The target is a glutathione S-transferase family protein from Alphaproteobacteria.

Target sequence: MKLCGHSVSPYCERVIIALDIKGALDQVEIDGVPGGFKSEQHFGYHPMGKIPFLIKDDGTSITEGQVIAEYLDRVLDGPDLTPHDFEAATQARLIARVLDLYYAEALKPYGRVAFGGEATEEELERAKTEDIPKAFDYLEKYLGGGKRAVGDDWTLADTALISHLYWYGALRVRFGLDDFSRWPKLDAYWNNVKDTDIVTRSFDRVKTSYDKFFGGNG

Starting minibinder: PKFTPEEREEIVEEIADFLEERGSSDESAEKWAHKLYSATVEQNKENVENLTVDDLVELAKELYDDLF

Structure prediction before any mutation:
């Protein structure tokens, strides 16, 4: 199987984190887009011409980073990242959707500026004071309050959190965004996970990937 | 490398103009145009030999629009 994408994308990095937790990094090849980005081959694998996508051994593809992670969690050996308890599994899926639908949208004005684009002072102020805090309020409601996102073991909610929160950390330092002190469960969560080997390796992968794509002067 | 130094300068200048139209300062646009050039070449490394100057400029704009 081949995962097409790179660690700069939090949607790709969450799948790589899942593989890392399972001890399965050597079972899935991580590579670029066949035929090049936005090629006819790319659209053959991903109808929207995006990343990530997984090419299975039969040549068919799966899209959506969270769906890919769920698929690989089921078909690969190692620690289960889907809780056996149905209510806990539902909670983990809900946390990942909050991140992708509400948090990611809220952060977009800062993302644009971070990559050479523009946002108005009004857009940035609204994102900082209203939209991001509202997304964190939503996340705070459904975080489990334990050692991990749901309970005390790694789940696919943690893979989504770790990949997204790399970029929040970078943007927070650059633009003076709020720390997590207003959200006690989120704050405790991050303090529990930020120094783990899993998070440290993930952050090193993202930094290496960023330098590869944006650090070259070629 | 596929592109001559002159071709790379042309590509970077067109990307920088695109970023300036989006509100970037001259200095920021110059810096990020080089970064977008590098990222676009890397993303298309298996196909870059088939790309024109105009192709690479358009792919860099699409990459920019697809970021975060």
């Amino acid at each position: 199987m081949k995962l097409c994408g790179h660690s700069v994308s939090p949607y790709c990095e969450r799948v790589i984190i899942a593989l890392d937790i399972k001890g399965a990094l050597d079972q899935v090849e991580i590579d670029g887009v066949p035929g090049g980005f936005k090629s006819e081959q790319h659209f053959g694998y991903h109808p929207m011409g995006k990343i990530p996508f997984l090419i299975k051994d039969d040549g068919t593809s799966i899209t959506e980073g969270q769906v890919i992670a769920e698929y690989l969690d089921r078909v690969l050996d190692g620690p289960d990242l889907t809780p056996h308890d149905f209510e806990a599994a539902t909670q983990a899926r809900l946390i990942a959707r909050v991140l992708d639908l509400y948090y990611a949208e809220a952060l977009k004005p800062y993302g644009r500026v971070a990559f050479g684009g523009e946002a108005t002072e009004e857009e940035l102020e609204r994102a900082k004071t209203e939209d991001i805090p509202k997304a964190f309020d939503y996340l705070e409601k459904y975080l489990g309050g334990g050692k991990r996102a749901v309970g005390d073991d790694w789940t696919l909610a943690d893979t989504a959190l770790i990949s997204h929160l790399y970029w929040y950390g970078a943007l927070r330092v650059r633009f003076g965004l709020d720390d997590f002190s207003r959200w006690p469960k989120l704050d405790a969560y991050w303090n529990n996970v930020k120094d783990t080997d899993i998070v440290t390796r993930s952050f090193d992968r993202v930094k290496t990937s960023y330098d590869k794509f944006f650090g070259g002067n070629g | 490398p596929k592109f001559t130094p002159e071709e790379r300068e042309e590509i970077v200048e067109e990307i920088a103009d695109f970023l300036e139209e989006r509100g970037s300062s001259d200095e920021s646009a110059e810096k990020w145009a080089h970064k977008l050039y590098s990222a676009t070449v890397e993303q298309n490394k298996e196909n870059v030999e088939n790309l024109t100057v105009d192709d690479l400029v358009e792919l860099a704009k699409e990459l920019y629009d697809d970021l975060f």

All structures and outcomes here came from computer predictions, and none was measured in an assay.

The first mutant was S28->D, in helix 2 of the binder, where the serine only grazed target G116. Computationally, it bound less well than its parent, the starting design. The aspartate version could not be placed on the target with confidence, so there were no new contacts to interpret. One possibility is that a carboxylate was poorly suited to the backbone around G116, where it could lose water without gaining a positive partner.

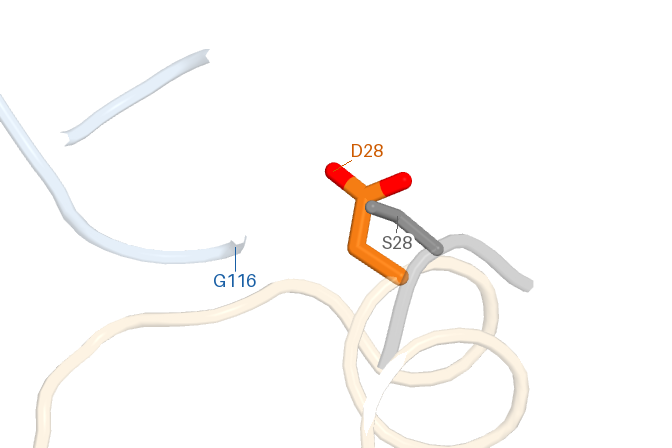
The S28->D site beside target G116, with the old side chain in gray, the new one in orange and target residues in blue. Each close-up shows one of several predicted models, with close polar atoms joined by dashes; some don't hold up in repeat predictions, and the text doesn't count them.

Next came W32->V, also in helix 2. The tryptophan had rested against target A114, F115, G116 and F214. The predicted effect was weaker binding, and the mutation was dropped. Again, no reliable bound arrangement emerged. A broad indole ring can span two phenylalanines and the backbone beside them, while valine has far less reach and is a poorer helix former, so the swap probably left this greasy patch uncovered.

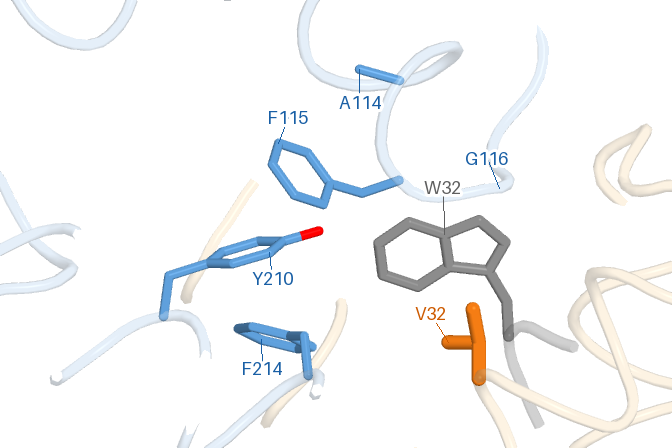
W32->V with target A114, F115, G116, Y210 and F214.

K35->F in helix 2 and L67->V in helix 3 went in together. The binder's lysine had leaned on target F214, and its leucine on target F115. This variant was expected to bind less tightly than the parent and was set aside. Its position on the target was uncertain. A rigid ring at 35 may have fitted worse than a flexible lysine, or valine may have fallen short of F115, but the pair could not be separated.

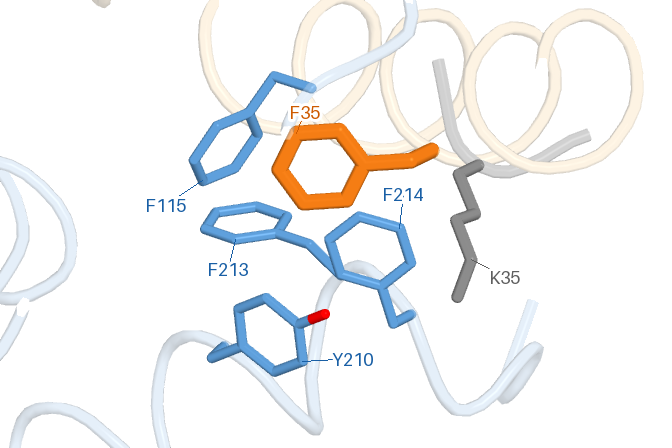
K35->F with target F115, Y210, F213 and F214.

Q43->M changed a helix 2 glutamine that lay against target F37 and F213. The prediction was for much tighter binding, and this mutant became the parent. Methionine kept both aromatic neighbors and also reached target H6. Elsewhere, binder F68 gained a backbone hydrogen bond to target K108 and a contact with R112, while binder S38 lost its hydrogen bond to the backbone of target G216.

Methionine is about as long and flexible as glutamine but has no amide needing hydrogen-bond partners. That likely made it much easier to bury among aromatic rings.

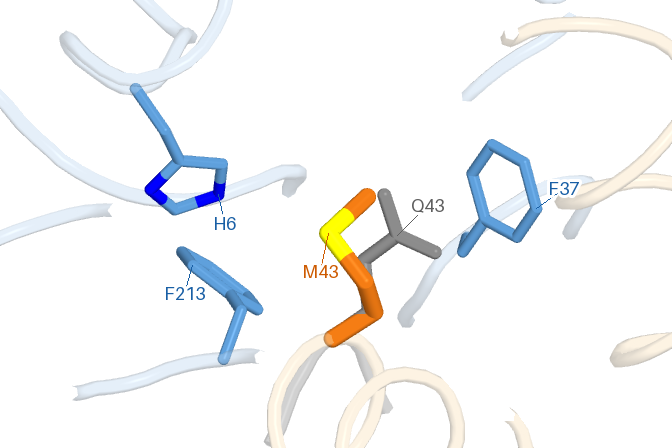
Q43->M with target H6, F37 and F213.

P1->S altered the binder's N-terminal residue, which had no consistent contact with the target. In the model, it bound comparably to the parent, which was retained. Serine made no lasting contact either, as might be expected for a chain end away from the interface.

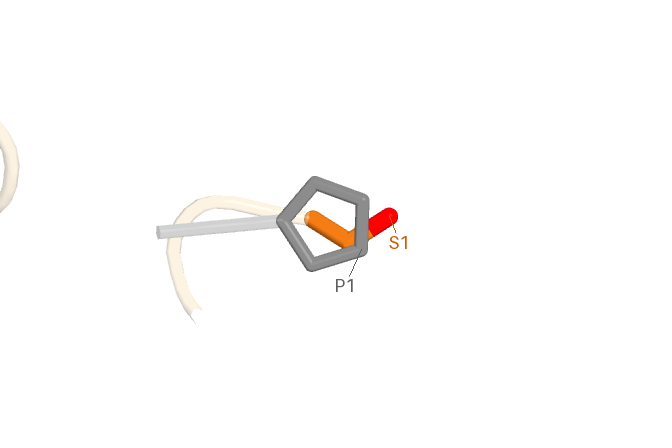
P1->S, with no target residue near enough to be drawn.

E42->D shortened a helix 2 glutamate that touched target K212 and F213 and formed a salt bridge with K212. The takeaway from the prediction was that binding deteriorated, so glutamate stayed. Aspartate still touched F213 but lost K212 altogether. Also gone were binder W32's contact with target A114, binder M43's with target H6, and the backbone hydrogen bond between binder A39 and target F213. The charge was unchanged, which suggests that glutamate's extra methylene was needed to carry it to the lysine.

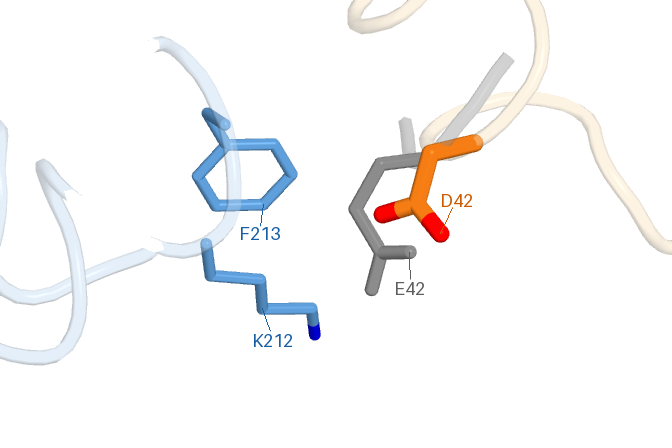
E42->D with target K212 and F213.

L59->I swapped isomers in helix 3, where the leucine sat against target F37 and K38. The variant was expected to bind about as well as the parent and was not carried forward. Isoleucine kept K38 but not F37, and binder N44 picked up target G36. The same contacts of binder W32, A39 and M43 disappeared as with E42->D. Those losses therefore did not necessarily carry a penalty, which made the salt bridge the likelier explanation for the previous mutant.

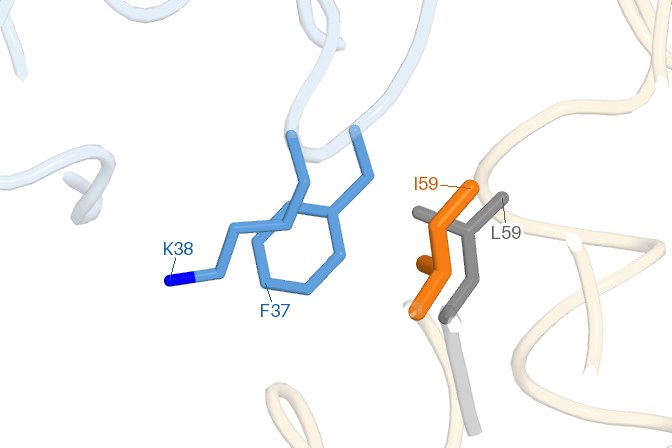
L59->I with target F37 and K38.

A39->V enlarged a helix 2 alanine that nestled against target F213 and F214, with a backbone-to-backbone hydrogen bond to F213. Binding came out far weaker in the prediction, and the parent stood. Valine still touched both rings, but the hydrogen bond was gone. Binder M43 also lost target H6, L67 lost target F115, and F68 lost its bond to target K108. The likely problem was room: a branched side chain at such a close approach could hold the helix away and disturb contacts well beyond its own.

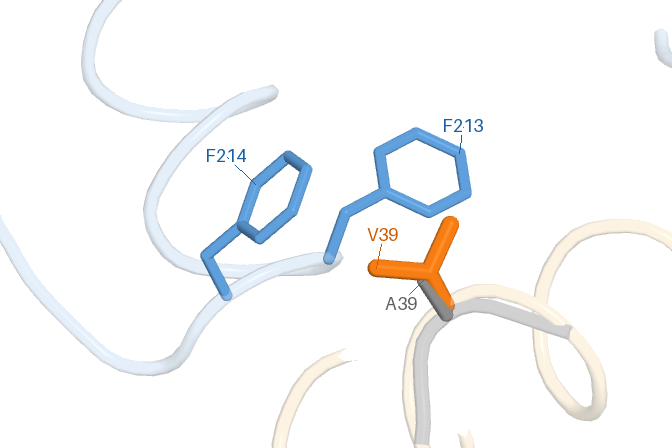
A39->V with target F213 and F214.

S24->R was in the loop before helix 2, where the serine hydrogen-bonded to the backbone of target G116. Computationally, the arginine version bound less well than the parent and was discarded. It actually made more local contacts, lying against G116 and hydrogen-bonding to the backbones of both G116 and G117. However, binder W32 lost target F214, and binder F68 lost its bond to target K108. Accommodating the long side chain may have shifted the binder at the expense of more valuable packing.

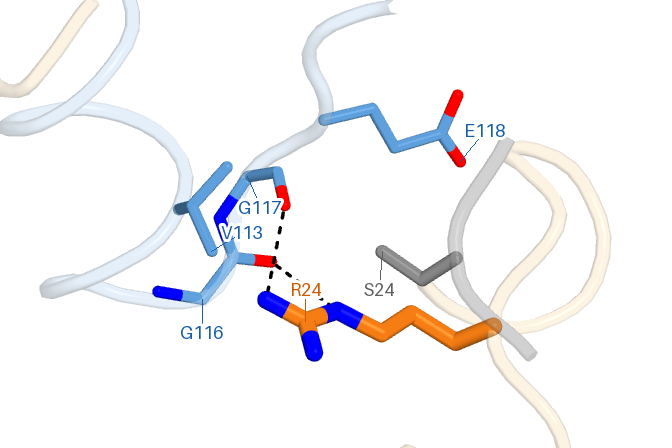
S24->R with target V113, G116, G117 and E118.

The next mutant combined E21->A in helix 1 with S28->T in helix 2. The glutamate had no persistent target contact, and the serine just brushed target G116. Predicted binding improved, and both mutations passed into the new parent. A21 stayed off the target, while T28 settled against G116 and binder W32 lost target A114.

Threonine adds a methyl group without adding charge, which could explain why it suited a site where aspartate had not. Still, alanine could have helped by stabilizing helix 1 or removing a negative charge, and neither mutation was tested alone.

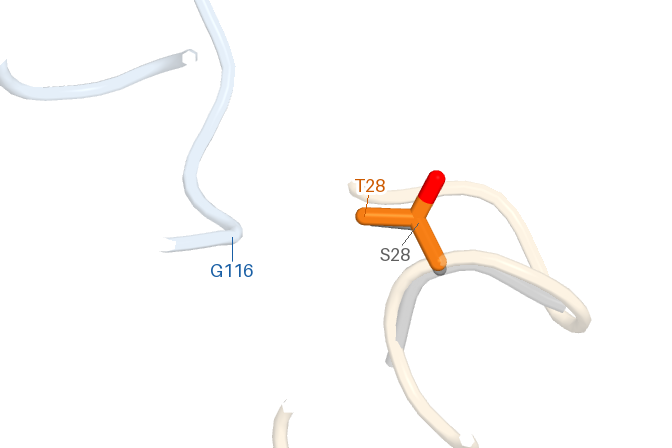
S28->T with target G116.

F68->Q replaced the binder's C-terminal phenylalanine, which in this parent contacted target G111, R112 and F115. The variant was predicted to bind more tightly and took over as parent. Glutamine kept only R112, but binder S24 gained a hydrogen bond to target E118, W32 regained target A114, and S38 hydrogen-bonded to the backbone of target F213. Perhaps a flexible polar residue suited the edge beside an arginine, and removing the ring let the rest of the binder seat better.

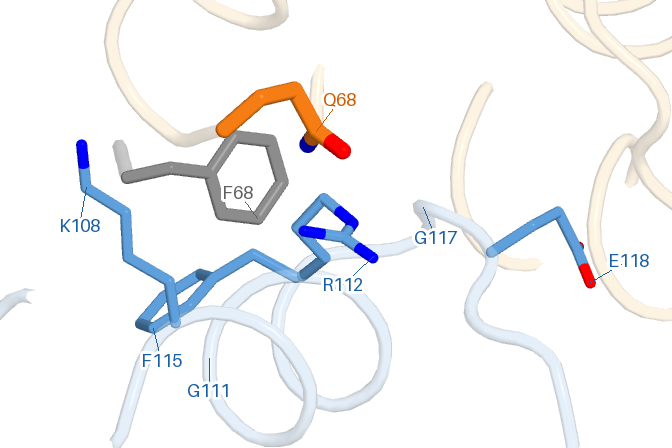
F68->Q with target K108, G111, R112, F115, G117 and E118.

E62->D shortened a helix 3 glutamate lying against target K38. Its binding was likely on par with the parent's, going by the prediction, and the parent was kept. Aspartate still touched K38, though binder W32 lost target A114. Unlike E42, this glutamate had no salt bridge to lose, which may be why the same shortening was tolerated here.

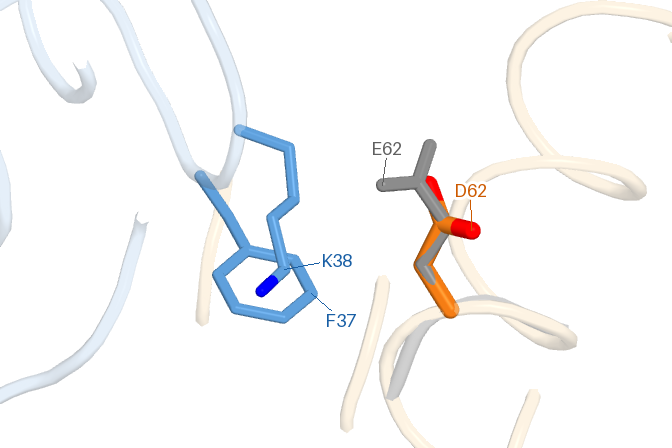
E62->D with target F37 and K38.

R22->K changed a helix 1 arginine that had no regular partner on the target. The modelled binding was comparable to the parent's, so the mutation went no further. Lysine came only fleetingly against target E118. Exchanging one positive side chain for another at the fringe apparently mattered little.

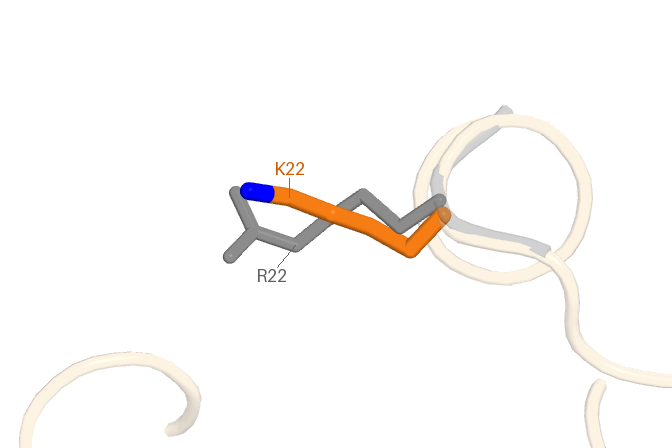
R22->K, with no target residue within drawing range.

A39->L in helix 2 was paired with L59->R in helix 3. The alanine had fitted against target F213 and F214 and shared a backbone hydrogen bond with F213, while the leucine had touched target F37 and K38. Predicted binding fell sharply, and neither mutation was kept. L39 touched both rings but lost the hydrogen bond. R59 traded the leucine's packing for a hydrogen bond to the F37 backbone, and binder N44 gained target G36. Binder T28 lost target G116, and both S38 and M43 lost target F213.

Crowding at 39 would match the valine result. However, arginine also brought a positive charge near target K38, so either mutation or both could have been responsible.

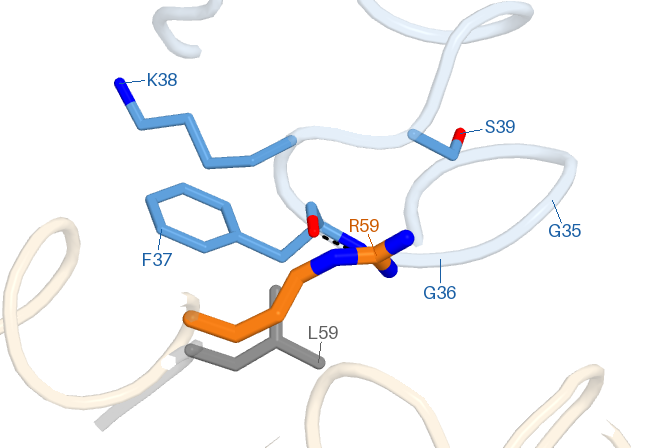
L59->R with target G35, G36, F37, K38 and S39.

Y64->F removed the hydroxyl from a helix 3 tyrosine that rested on target G117. This variant was expected to bind about as tightly as the parent, which stayed in place. Phenylalanine touched both G116 and G117, while binder S24 lost its bond to target E118 and W32 lost target A114. The ring seemed sufficient for lying along this glycine backbone.

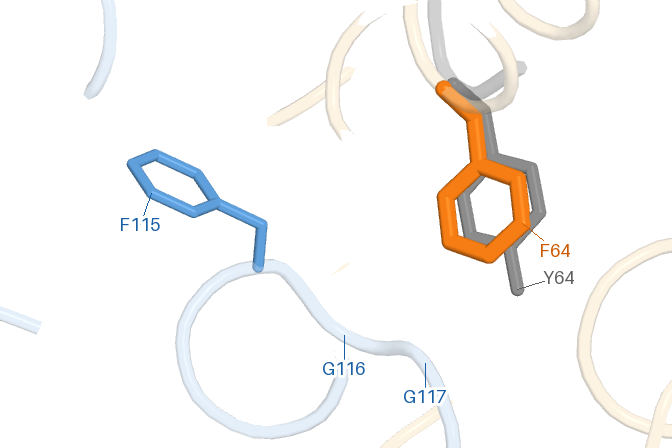
Y64->F with target F115, G116 and G117.

K35->E in helix 2 was combined with L63->N in helix 3. In this parent, the lysine hydrogen-bonded to the backbone of target F214, and the leucine lay against target F37. The computed result was far looser binding, and the pair was dropped. No dependable complex was predicted. Glutamate cannot donate a hydrogen bond to a backbone carbonyl as lysine can, and asparagine put a polar amide where a hydrophobic side chain had met a ring. Both were plausible costs, but their shares were unknown.

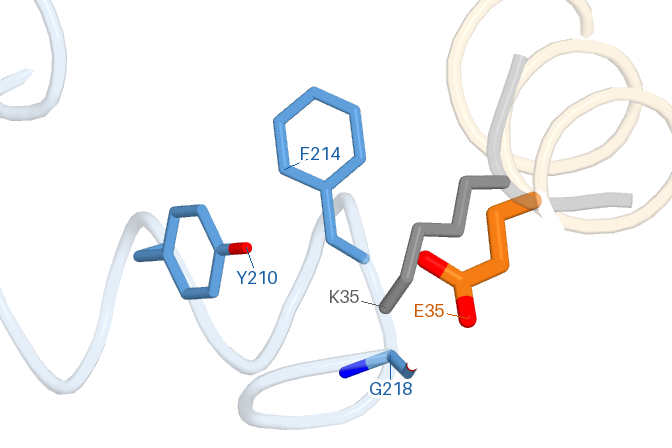
K35->E with target Y210, F214 and G218.

The best design overall carried Q43->M, E21->A, S28->T and F68->Q. It had a confidently modelled interface and was predicted to bind far better than the starting design.

Final sequence: PKFTPEEREEIVEEIADFLEARGSSDETAEKWAHKLYSATVEMNKENVENLTVDDLVELAKELYDDLQ

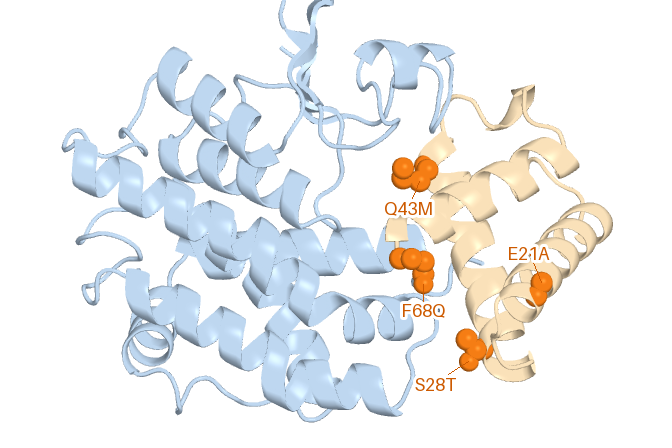
The final complex, with the target in pale blue, the binder in pale orange and side chains that differ from the start as orange spheres.

For this target, the predictions favored a binder whose helix 2 fitted closely against exposed phenylalanines. That meant a large aromatic at 32 across target F115 and F214, a small alanine at 39 allowing the backbone bond to target F213, and a flexible hydrophobic methionine at 43 among target H6, F37 and F213. Binder position 42 favored an acid long enough to reach target K212.

Near target G116, the favored design had small, neutral residues, serine at 24 and threonine at 28, and at the C-terminus glutamine beat phenylalanine. Binder K35, L63 and L67 looked worth keeping, although each was changed only in a double mutant. Binder N44's hydrogen bond to the target F37 backbone and D66's salt bridge to target K38 were part of the final interface but were never tested. Positions 1, 22, 59, 62 and 64 tolerated the mild substitutions tried.

The predictions argued against adding bulk at 39, shrinking 32 or 42, and placing arginine at 24 or aspartate at 28. They also warned against judging a mutation by its own contacts alone, since a side chain could gain neighbors while the interface as a whole fared worse.